# Recognition of triosephosphate isomerase by a minibinder

The target is triosephosphate isomerase from Gammaproteobacteria.

Target sequence: MRAKLVIANWKMNADKAMLAKLLAGYVAAIKPPVKAVACPPAPYLAQAQQQLDGTAIALGAQNVSQFEKGAYTGEVSLSMLQDLGCEYVILGHSERRSLFGEQDTDIAEKFVATIAAV

Starting binder: SFLSLGETRNIYLRDANGNVLMRITVTRTANGLDLEVTEFDPDVDYYPDDDDEYVYKGPDDGDYYEADEDSNVQVLRDPDDGRPVIIIRLTR

Predicted complex (target, then binder):
């Protein structure tokens, strides 16, 4: 039986207390062969990384820019995610398509940029 | 780069069952890389159900995906619009 990967996308839901409580629950409840990825909003990735370090729970990001750095106010680059210990990233979520106008070509640009760098 | 001028390569993004959900066609042009995307809409809907109870819950309105850990790239149908969601492993 192959190992199962469960990916939890928190969307725009977090505060410091919620993060601490939910991640502690993941650590307590999720056992091999199940591997879980917690994907909290970008402002909470650093706190999540510190709490998850040394555990079996992986950290993921909800988005990434196709651009490496520069004049993209508000965007988060792949190198920032890697610096914070993110092991996964989600691309092409329906809410980004429907609410923020993300197109297949945008998603392809993010995909190609990410694959080229890892 | 990895393509000669005019050369085209297809990248196929597949779900856990092997169905192609998205194809990215990369063409080297004089101005750089041209990207074209084709989505595929397989006949079978995927719905998480109560059988996924070992998935630990996050926030009530969050999404929860199941995937095969063996792949560096996972492509799943988004339950809200049926379109591809891509999850990329950033580490080996």
């Amino acid at each position: 039986m192959r190992a199962k990967l469960v990916i939890a996308n928190w969307k725009m839901n977090a505060d410091k207390a919620m993060l601490a409580k939910l991640l502690a629950g993941y650590v307590a409840a999720i056992k091999p062969p199940v591997k879980a990825v917690a994907c909290p909003p970008a402002p909470y990735l650093a706190q999540a990384q510190q709490q998850l370090d040394g555990t079996a729970i992986a950290l993921g990001a909800q988005n990434v820019s196709q651009f490496e750095k520069g004049a993209y106010t508000g965007e988060v680059s792949l190198s920032m995610l890697q610096d914070l210990g993110c092991e996964y990233v989600i691309l092409g979520h329906s809410e980004r398509r429907s609410l923020f106008g993300e197109q297949d070509t945008d998603i392809a640009e993010k995909f190609v940029a990410t694959i080229a760098a890892v | 780069s990895f393509l000669s001028l005019g050369e085209t390569r297809n990248i196929y993004l597949r779900d856990a069952n092997g169905n192609v959900l998205m194809r990215i066609t990369v063409t080297r042009t004089a101005n750089g890389l041209d990207l074209e995307v084709t989505e595929f809409d397989p006949d079978v809907d995927y719905y998480p159900d109560d059988d996924d109870e070992y998935v630990y819950k996050g926030p009530d309105d969050g999404d929860y995906y199941e995937a095969d850990e063996d792949s560096n790239v996972q492509v799943l149908r988004d339950p809200d619009d049926g379109r591809p969601v891509i999850i990329i492993r950033l580490t080996r």

All structures and outcomes described here are computed predictions, plausible but untested by experiment.

## The loop facing target Tyr26 and the paired strands

The first design, Gly58Val, replaces a binder loop glycine that grazes target Trp10, Leu22 and Tyr26. Carrying it, the binder forms a weaker predicted interaction than the starting sequence, which remains the baseline, or best design so far. No reliable pose emerges, so contacts cannot explain the loss.

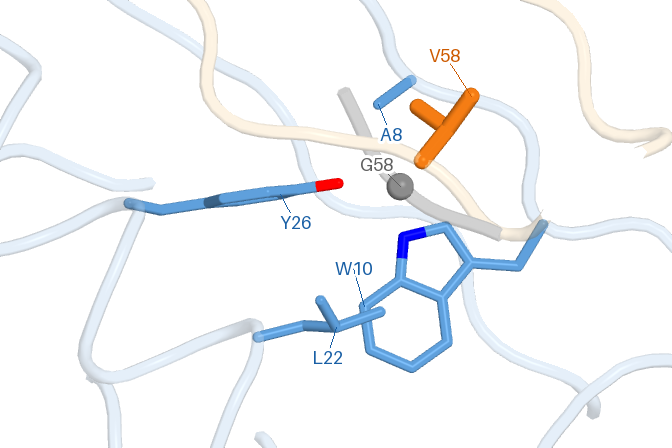
Gly58Val near target Ala8, Trp10, Leu22 and Tyr26, with the old residue gray, the new orange and the target's blue. Only one of the repeated predictions is pictured each time, with dashes for its possible hydrogen bonds; the discussion ignores those that don't recur across predictions.

Lys57Pro alters the neighboring lysine, which skims target Leu22 and Tyr26. The modelled grip tightens, and this design becomes the baseline. Proline rests against target Tyr26 and hydrogen-bonds to it through the backbone. Its ring probably stiffens the loop while offering a nonpolar face to the aromatic side chain.

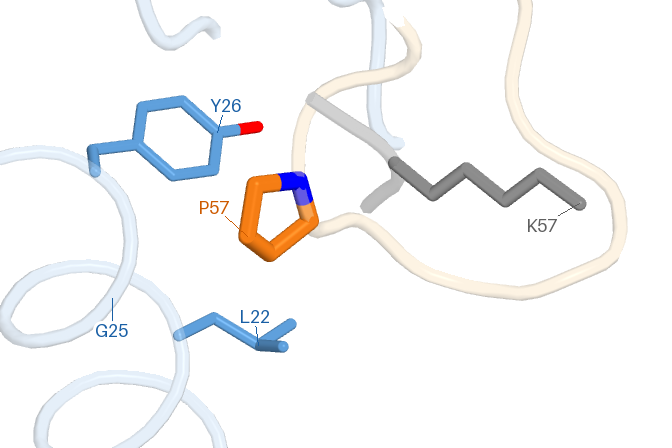
Lys57Pro beside target Leu22, Gly25 and Tyr26.

Gly58Val+Val85Ile changes the loop glycine and a strand valine lying loosely against target Ile90 through His93. Afterward, predicted affinity is about the same, and the baseline stays. Val58 reaches target Ala8 and Ile85 meets target His93, but binder Asp63 loses side-chain hydrogen bonds to target Asn9 and His93. Gains and losses may cancel.

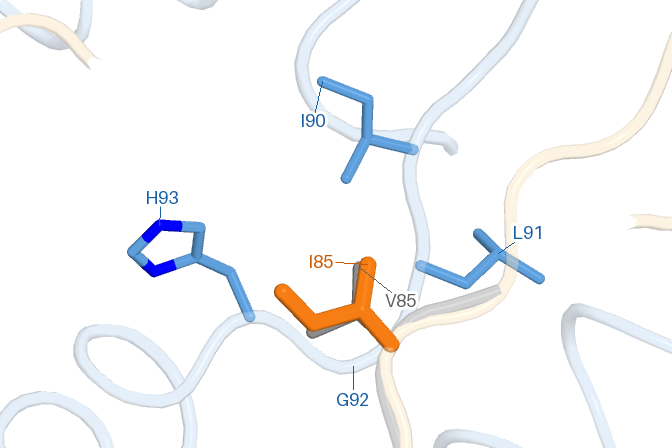
Val85Ile beside target Ile90 through His93.

Leu33Tyr+Glu66Val replaces a leucine that brushes target Val112 and a glutamate salt-bridged to target Lys4. The prediction is enhanced binding, and both replacements enter the baseline. Tyr33 settles against target Val112, while binder Phe2 and Val26 gain contacts along the same helix. Val66 hardly meets the target, although valine suits a strand. Broader hydrophobic coverage may outweigh the lost salt bridge, but neither replacement can be credited separately.

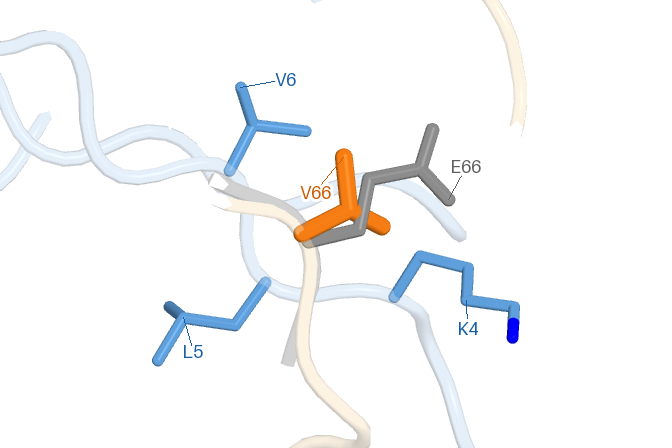
Glu66Val beside target Lys4, Leu5 and Val6.

Gly58Val returns on this baseline, where the glycine grazes target Leu22 and Tyr26. The calculation places it far below the baseline. Valine contacts target Ala8 and Trp10, but binder Pro57 no longer rests on target Tyr26, suggesting that the loop adjusts unfavorably in this setting.

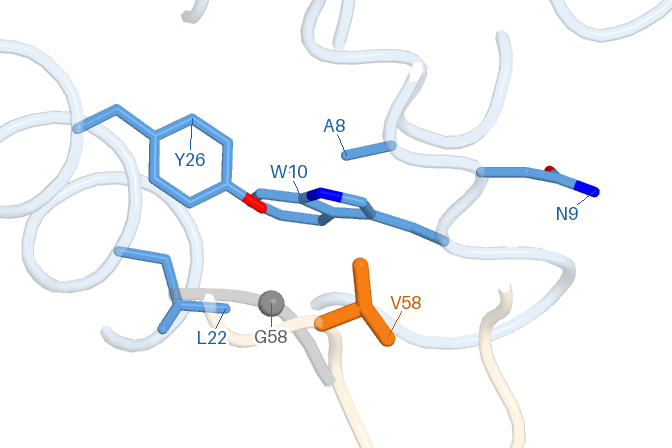
Gly58Val among target Ala8, Trp10, Leu22 and Tyr26.

Phe40Tyr adds a hydroxyl to a binder strand residue with no lasting target contact. With it, the binder is expected to bind far less avidly. Tyrosine also stays off the target, while binder Val26 and Val37 lose their contacts with target Val112 and Thr105, respectively. The effect may travel through the binder's own fold.

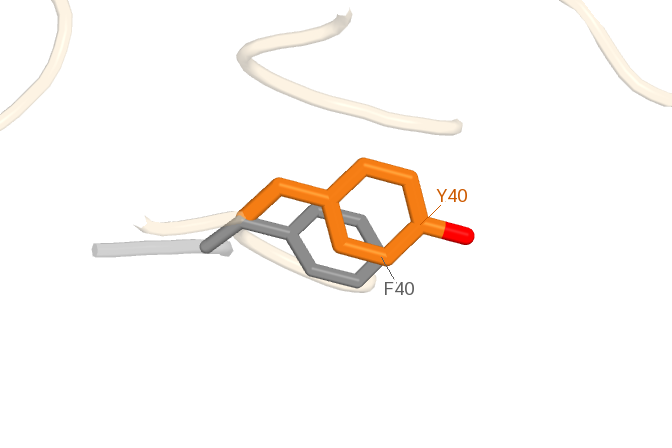
Phe40Tyr, with no target residue near enough to draw.

Asp51Pro+Gly58Val changes a loop aspartate without stable target contact and the glycine near target Leu22 and Tyr26. Carrying both, the binder forms a much weaker predicted interaction than the baseline. Pro51 remains uninvolved, and Val58 again meets target Ala8 and Trp10. These contacts do not explain the decline.

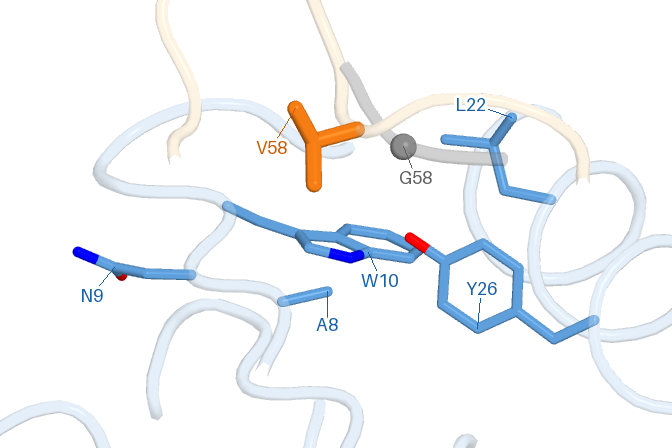
Gly58Val near target Ala8, Trp10, Leu22 and Tyr26.

## The strands around target Ile7 and His93

In Gly62Asn+Tyr65Phe+Asp81Glu+Arg89Thr, the original glycine skirts the target's Trp10 loop, and the tyrosine pairs with target Ile7 and hydrogen-bonds to His93. The aspartate and arginine touch target Ser94 and Tyr88, respectively. The modelled grip loosens greatly. Asn62 gains target Trp10 and the other positions keep their partners, but Phe65 lacks the hydroxyl that bonded to the histidine, one possible cause among several.

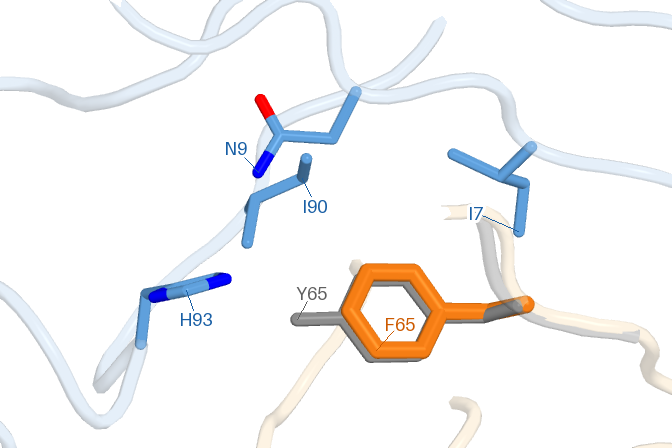
Tyr65Phe among target Ile7, Asn9, Ile90 and His93.

Val85Ile alone enlarges the valine that brushes target Ile90 through His93. After this replacement, computed affinity is much lower. Isoleucine meets target His93, yet binder Leu13, Ile24 and Leu35 lose contacts with the helix bearing target Phe111. In this background, the extra bulk may unsettle the binder's sheet.

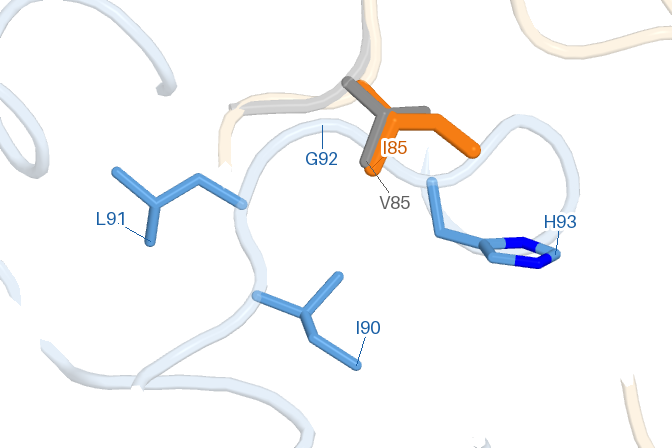
Val85Ile next to target Ile90 through His93.

Ala67Ile replaces an alanine whose backbone pairs with target Leu5. The prediction is sharply reduced binding. Isoleucine preserves the pairing and leans on target Leu5 and Ile7, while binder Pro59 loses target Met18. A bulky side chain may fit poorly here despite its added contacts.

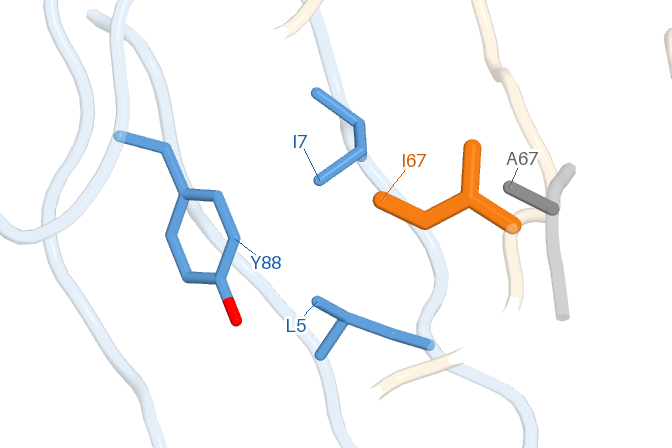
Ala67Ile beside target Leu5, Ile7 and Tyr88.

Asp63Glu lengthens an aspartate that hydrogen-bonds to target Asn9 and His93 and forms a salt bridge with target Lys11. The calculation ranks it below the baseline. Glutamate retains the salt bridge, histidine bond and backbone pairing, but loses side-chain contact with target Asn9. Since the charge is unchanged, length is the likely difficulty.

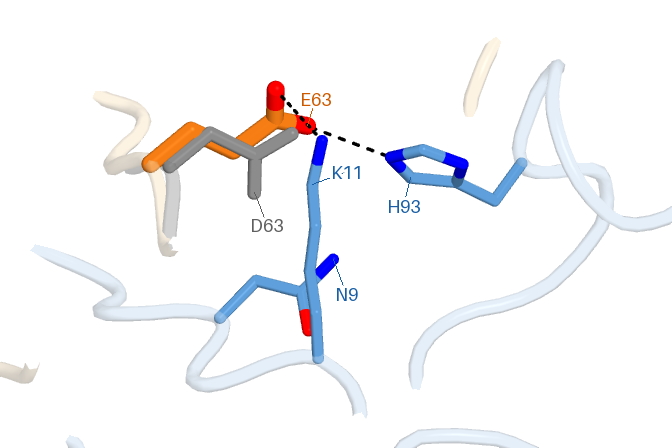
Asp63Glu among target Asn9, Lys11 and His93.

## The helical face and the flanking strands and loops

Pro84Trp replaces a proline whose backbone hydrogen-bonds to target Arg97. With it, the binder is predicted to bind less avidly. Tryptophan keeps that bond and reaches target Asp104 and Ile107, but binder Leu13, Ile24 and Val26 lose their former helix contacts. The large ring seems to rearrange the existing packing.

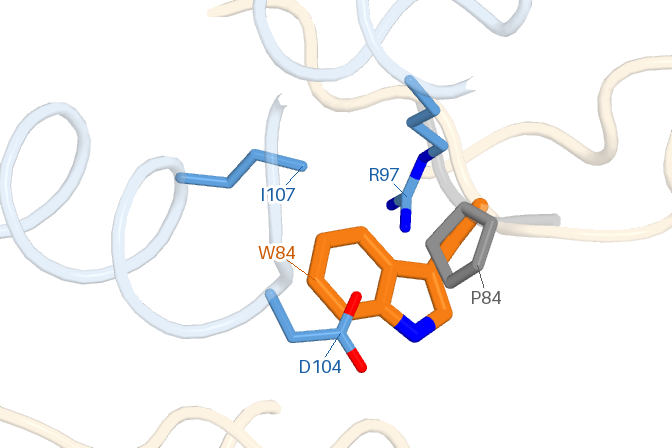
Pro84Trp beside target Arg97, Asp104 and Ile107.

Ile11Leu+Leu13Glu+Tyr56Phe+Arg89Gln changes two aliphatic residues on target Phe111, a tyrosine on target Val6 and Ile30, and an arginine on target Tyr88. Carrying these, the binder forms a far weaker modelled interaction than the baseline. Of the four, only Glu13 loses its partner. A carboxylate is a poor match for that hydrophobic patch, although its effect is not isolated.

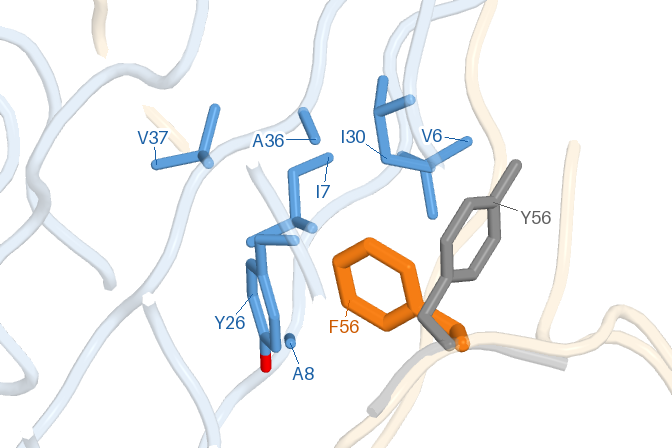
Tyr56Phe near target Val6, Tyr26 and Ile30.

Pro59Ala+Asp61Glu+Tyr64Arg+Tyr65Glu removes a proline nestled among target Trp10, Asn13, Met18 and Leu22, an aspartate grazing target Lys11 and Asn13, and tyrosines on target Val6 and Ile7. The predicted grip loosens markedly. Ala59 and Glu61 hold no contact, Arg64 only brushes target Leu5, and Glu65 forms a salt bridge with target Arg2 in a shifted pose. Backbone pairing with target Ile7 and Asn9 disappears, perhaps because the lost rings helped align the strand.

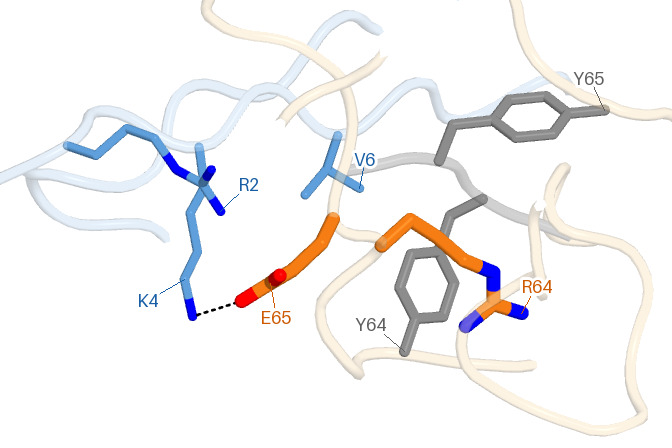
Tyr64Arg+Tyr65Glu near target Arg2, Lys4 and Val6, with the old binder laid onto the new pose.

Gly58Pro+Val66Glu+Glu69Ala+Val85Ile replaces three lightly engaged residues and Glu69, the binder's salt-bridge partner for target Lys35. Afterward, expected affinity is much lower. Pro58 meets target Ala8 and Trp10, Glu66 regains target Lys4, Ala69 pairs with target Ala3, and Ile85 touches target His93. These gains may not repay losses that include the Lys35 bridge and the packing of binder Pro57 against target Tyr26.

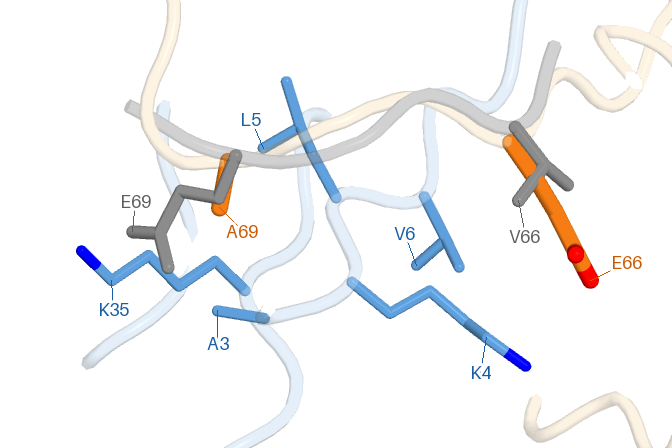
Val66Glu+Glu69Ala near target Ala3, Lys4, Leu5 and Lys35.

Val37Thr alters a strand valine lying against target Asp104 and Thr105. The prediction is reduced binding. Threonine has nearly the same shape but keeps no stable contact, suggesting that this site prefers a methyl group to a hydroxyl, which is costly to strip of water.

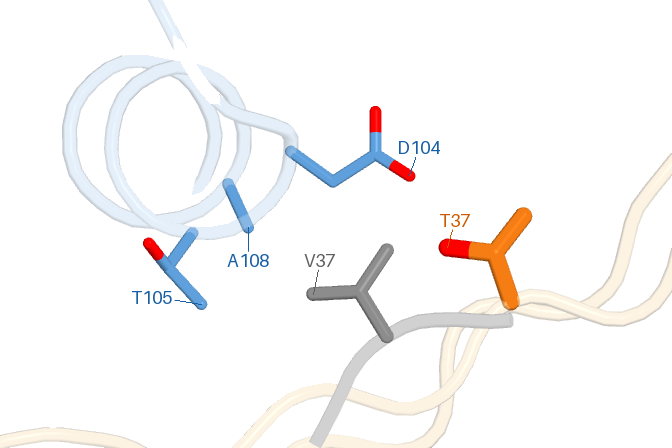
Val37Thr beside target Asp104, Thr105 and Ala108.

Pro57Glu+Arg83Leu replaces the proline on target Gly25 and Tyr26 and an arginine that lies against target Arg97 and bridges to Asp104. The calculation puts it far below the baseline. Glu57 keeps only the backbone bond to target Tyr26. Leu83 still touches target Arg97, removing a like-charge pairing but also the salt bridge. Either replacement could be responsible.

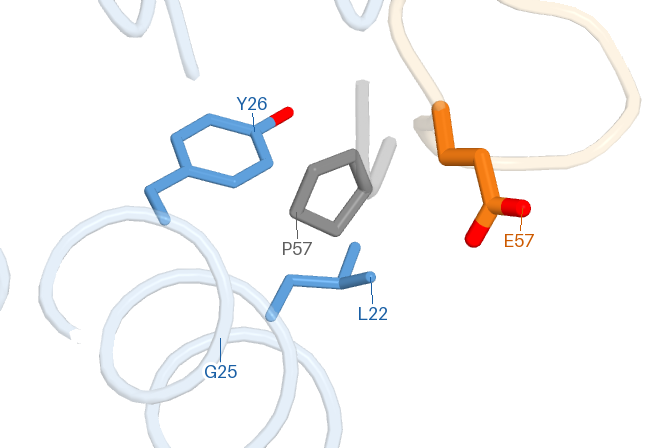
Pro57Glu beside target Leu22, Gly25 and Tyr26.

Thr25Ile+Asp49Tyr+Gly58Val+Val85Ile changes two residues without lasting target contact, the glycine near target Tyr26 and the valine near target His93. With these, the binder is expected to bind more avidly, and all four join the baseline. Val58 contacts target Ala8, Ile85 contacts target Ile90 and His93, and binder Asp61 gains hydrogen bonds to target Lys11 and Asn13. Binder Asp63 loses its side-chain bonds to target Asn9 and His93, but binder Tyr65 now bonds to both.

Gly58Val and Val85Ile each lower predicted affinity alone and are about neutral together on an earlier baseline, so they may accommodate each other. Ile25 and Tyr49 stay off the target, and any help from them is presumably indirect.

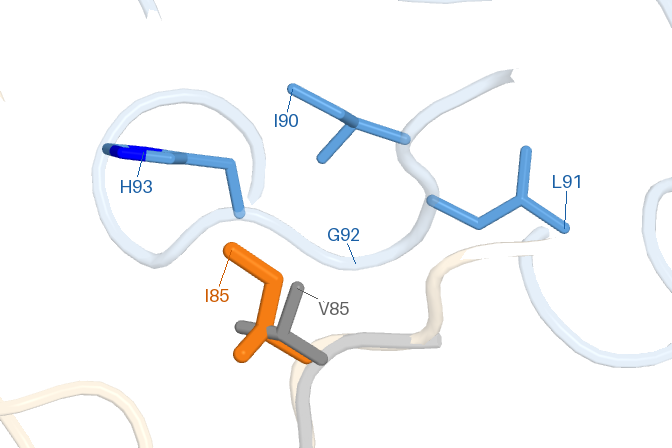
Val85Ile alongside target Ile90 through His93.

Met22Tyr+Pro59Leu+Pro84Thr+Ile88Gln replaces a methionine on target Asp104, prolines at target Trp10 and Arg97, and an isoleucine that pairs with target Val89 amid Leu91, Phe111, Thr114 and Ile115. Carrying them, the binder forms a far weaker predicted interaction than the baseline. No dependable pose is found. Placing polar glutamine in a largely hydrophobic pocket is a plausible but unisolated cause.

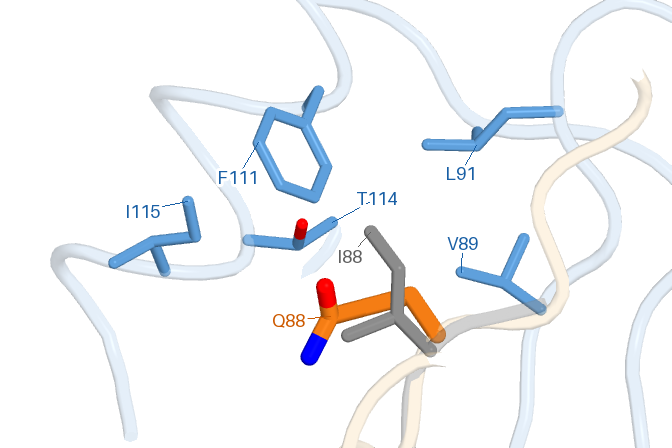
Ile88Gln among target Val89, Leu91, Phe111, Thr114 and Ile115.

## The interface as a whole

The best design carries Thr25Ile+Leu33Tyr+Asp49Tyr+Lys57Pro+Gly58Val+Glu66Val+Val85Ile and is predicted to bind far better than the start.

Final binder: SFLSLGETRNIYLRDANGNVLMRIIVTRTANGYDLEVTEFDPDVDYYPYDDDEYVYPVPDDGDYYVADEDSNVQVLRDPDDGRPIIIIRLTR

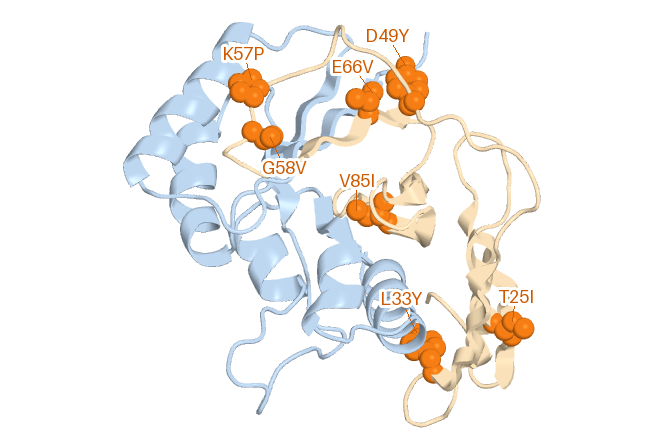
The final complex, with the target pale blue, the binder pale orange and the replaced side chains as orange spheres.

The predictions favor a binder that pairs backbones with two stretches of the target: binder positions 63, 65 and 67 with target Asn9, Ile7 and Leu5, and positions 86, 88 and 90 with target Leu91, Val89 and Glu87. Along these binder strands, they favor keeping short, acidic Asp63, hydroxyl-bearing Tyr65, small Ala67 and hydrophobic Ile88.

Against the target's Phe111 helix, they favor a largely nonpolar surface from binder Ile11, Leu13, Ile24, Tyr33, Leu35 and Val37. Binder Pro57 and Pro59 suit the patch around target Tyr26 and Trp10, while binder Glu69 and Arg83 supply complementary charges. The predictions disfavor polar replacements on the helix-facing surface, extra bulk at binder positions 67 and 84, a hydroxyl at position 40, and either Val58 or Ile85 without the other.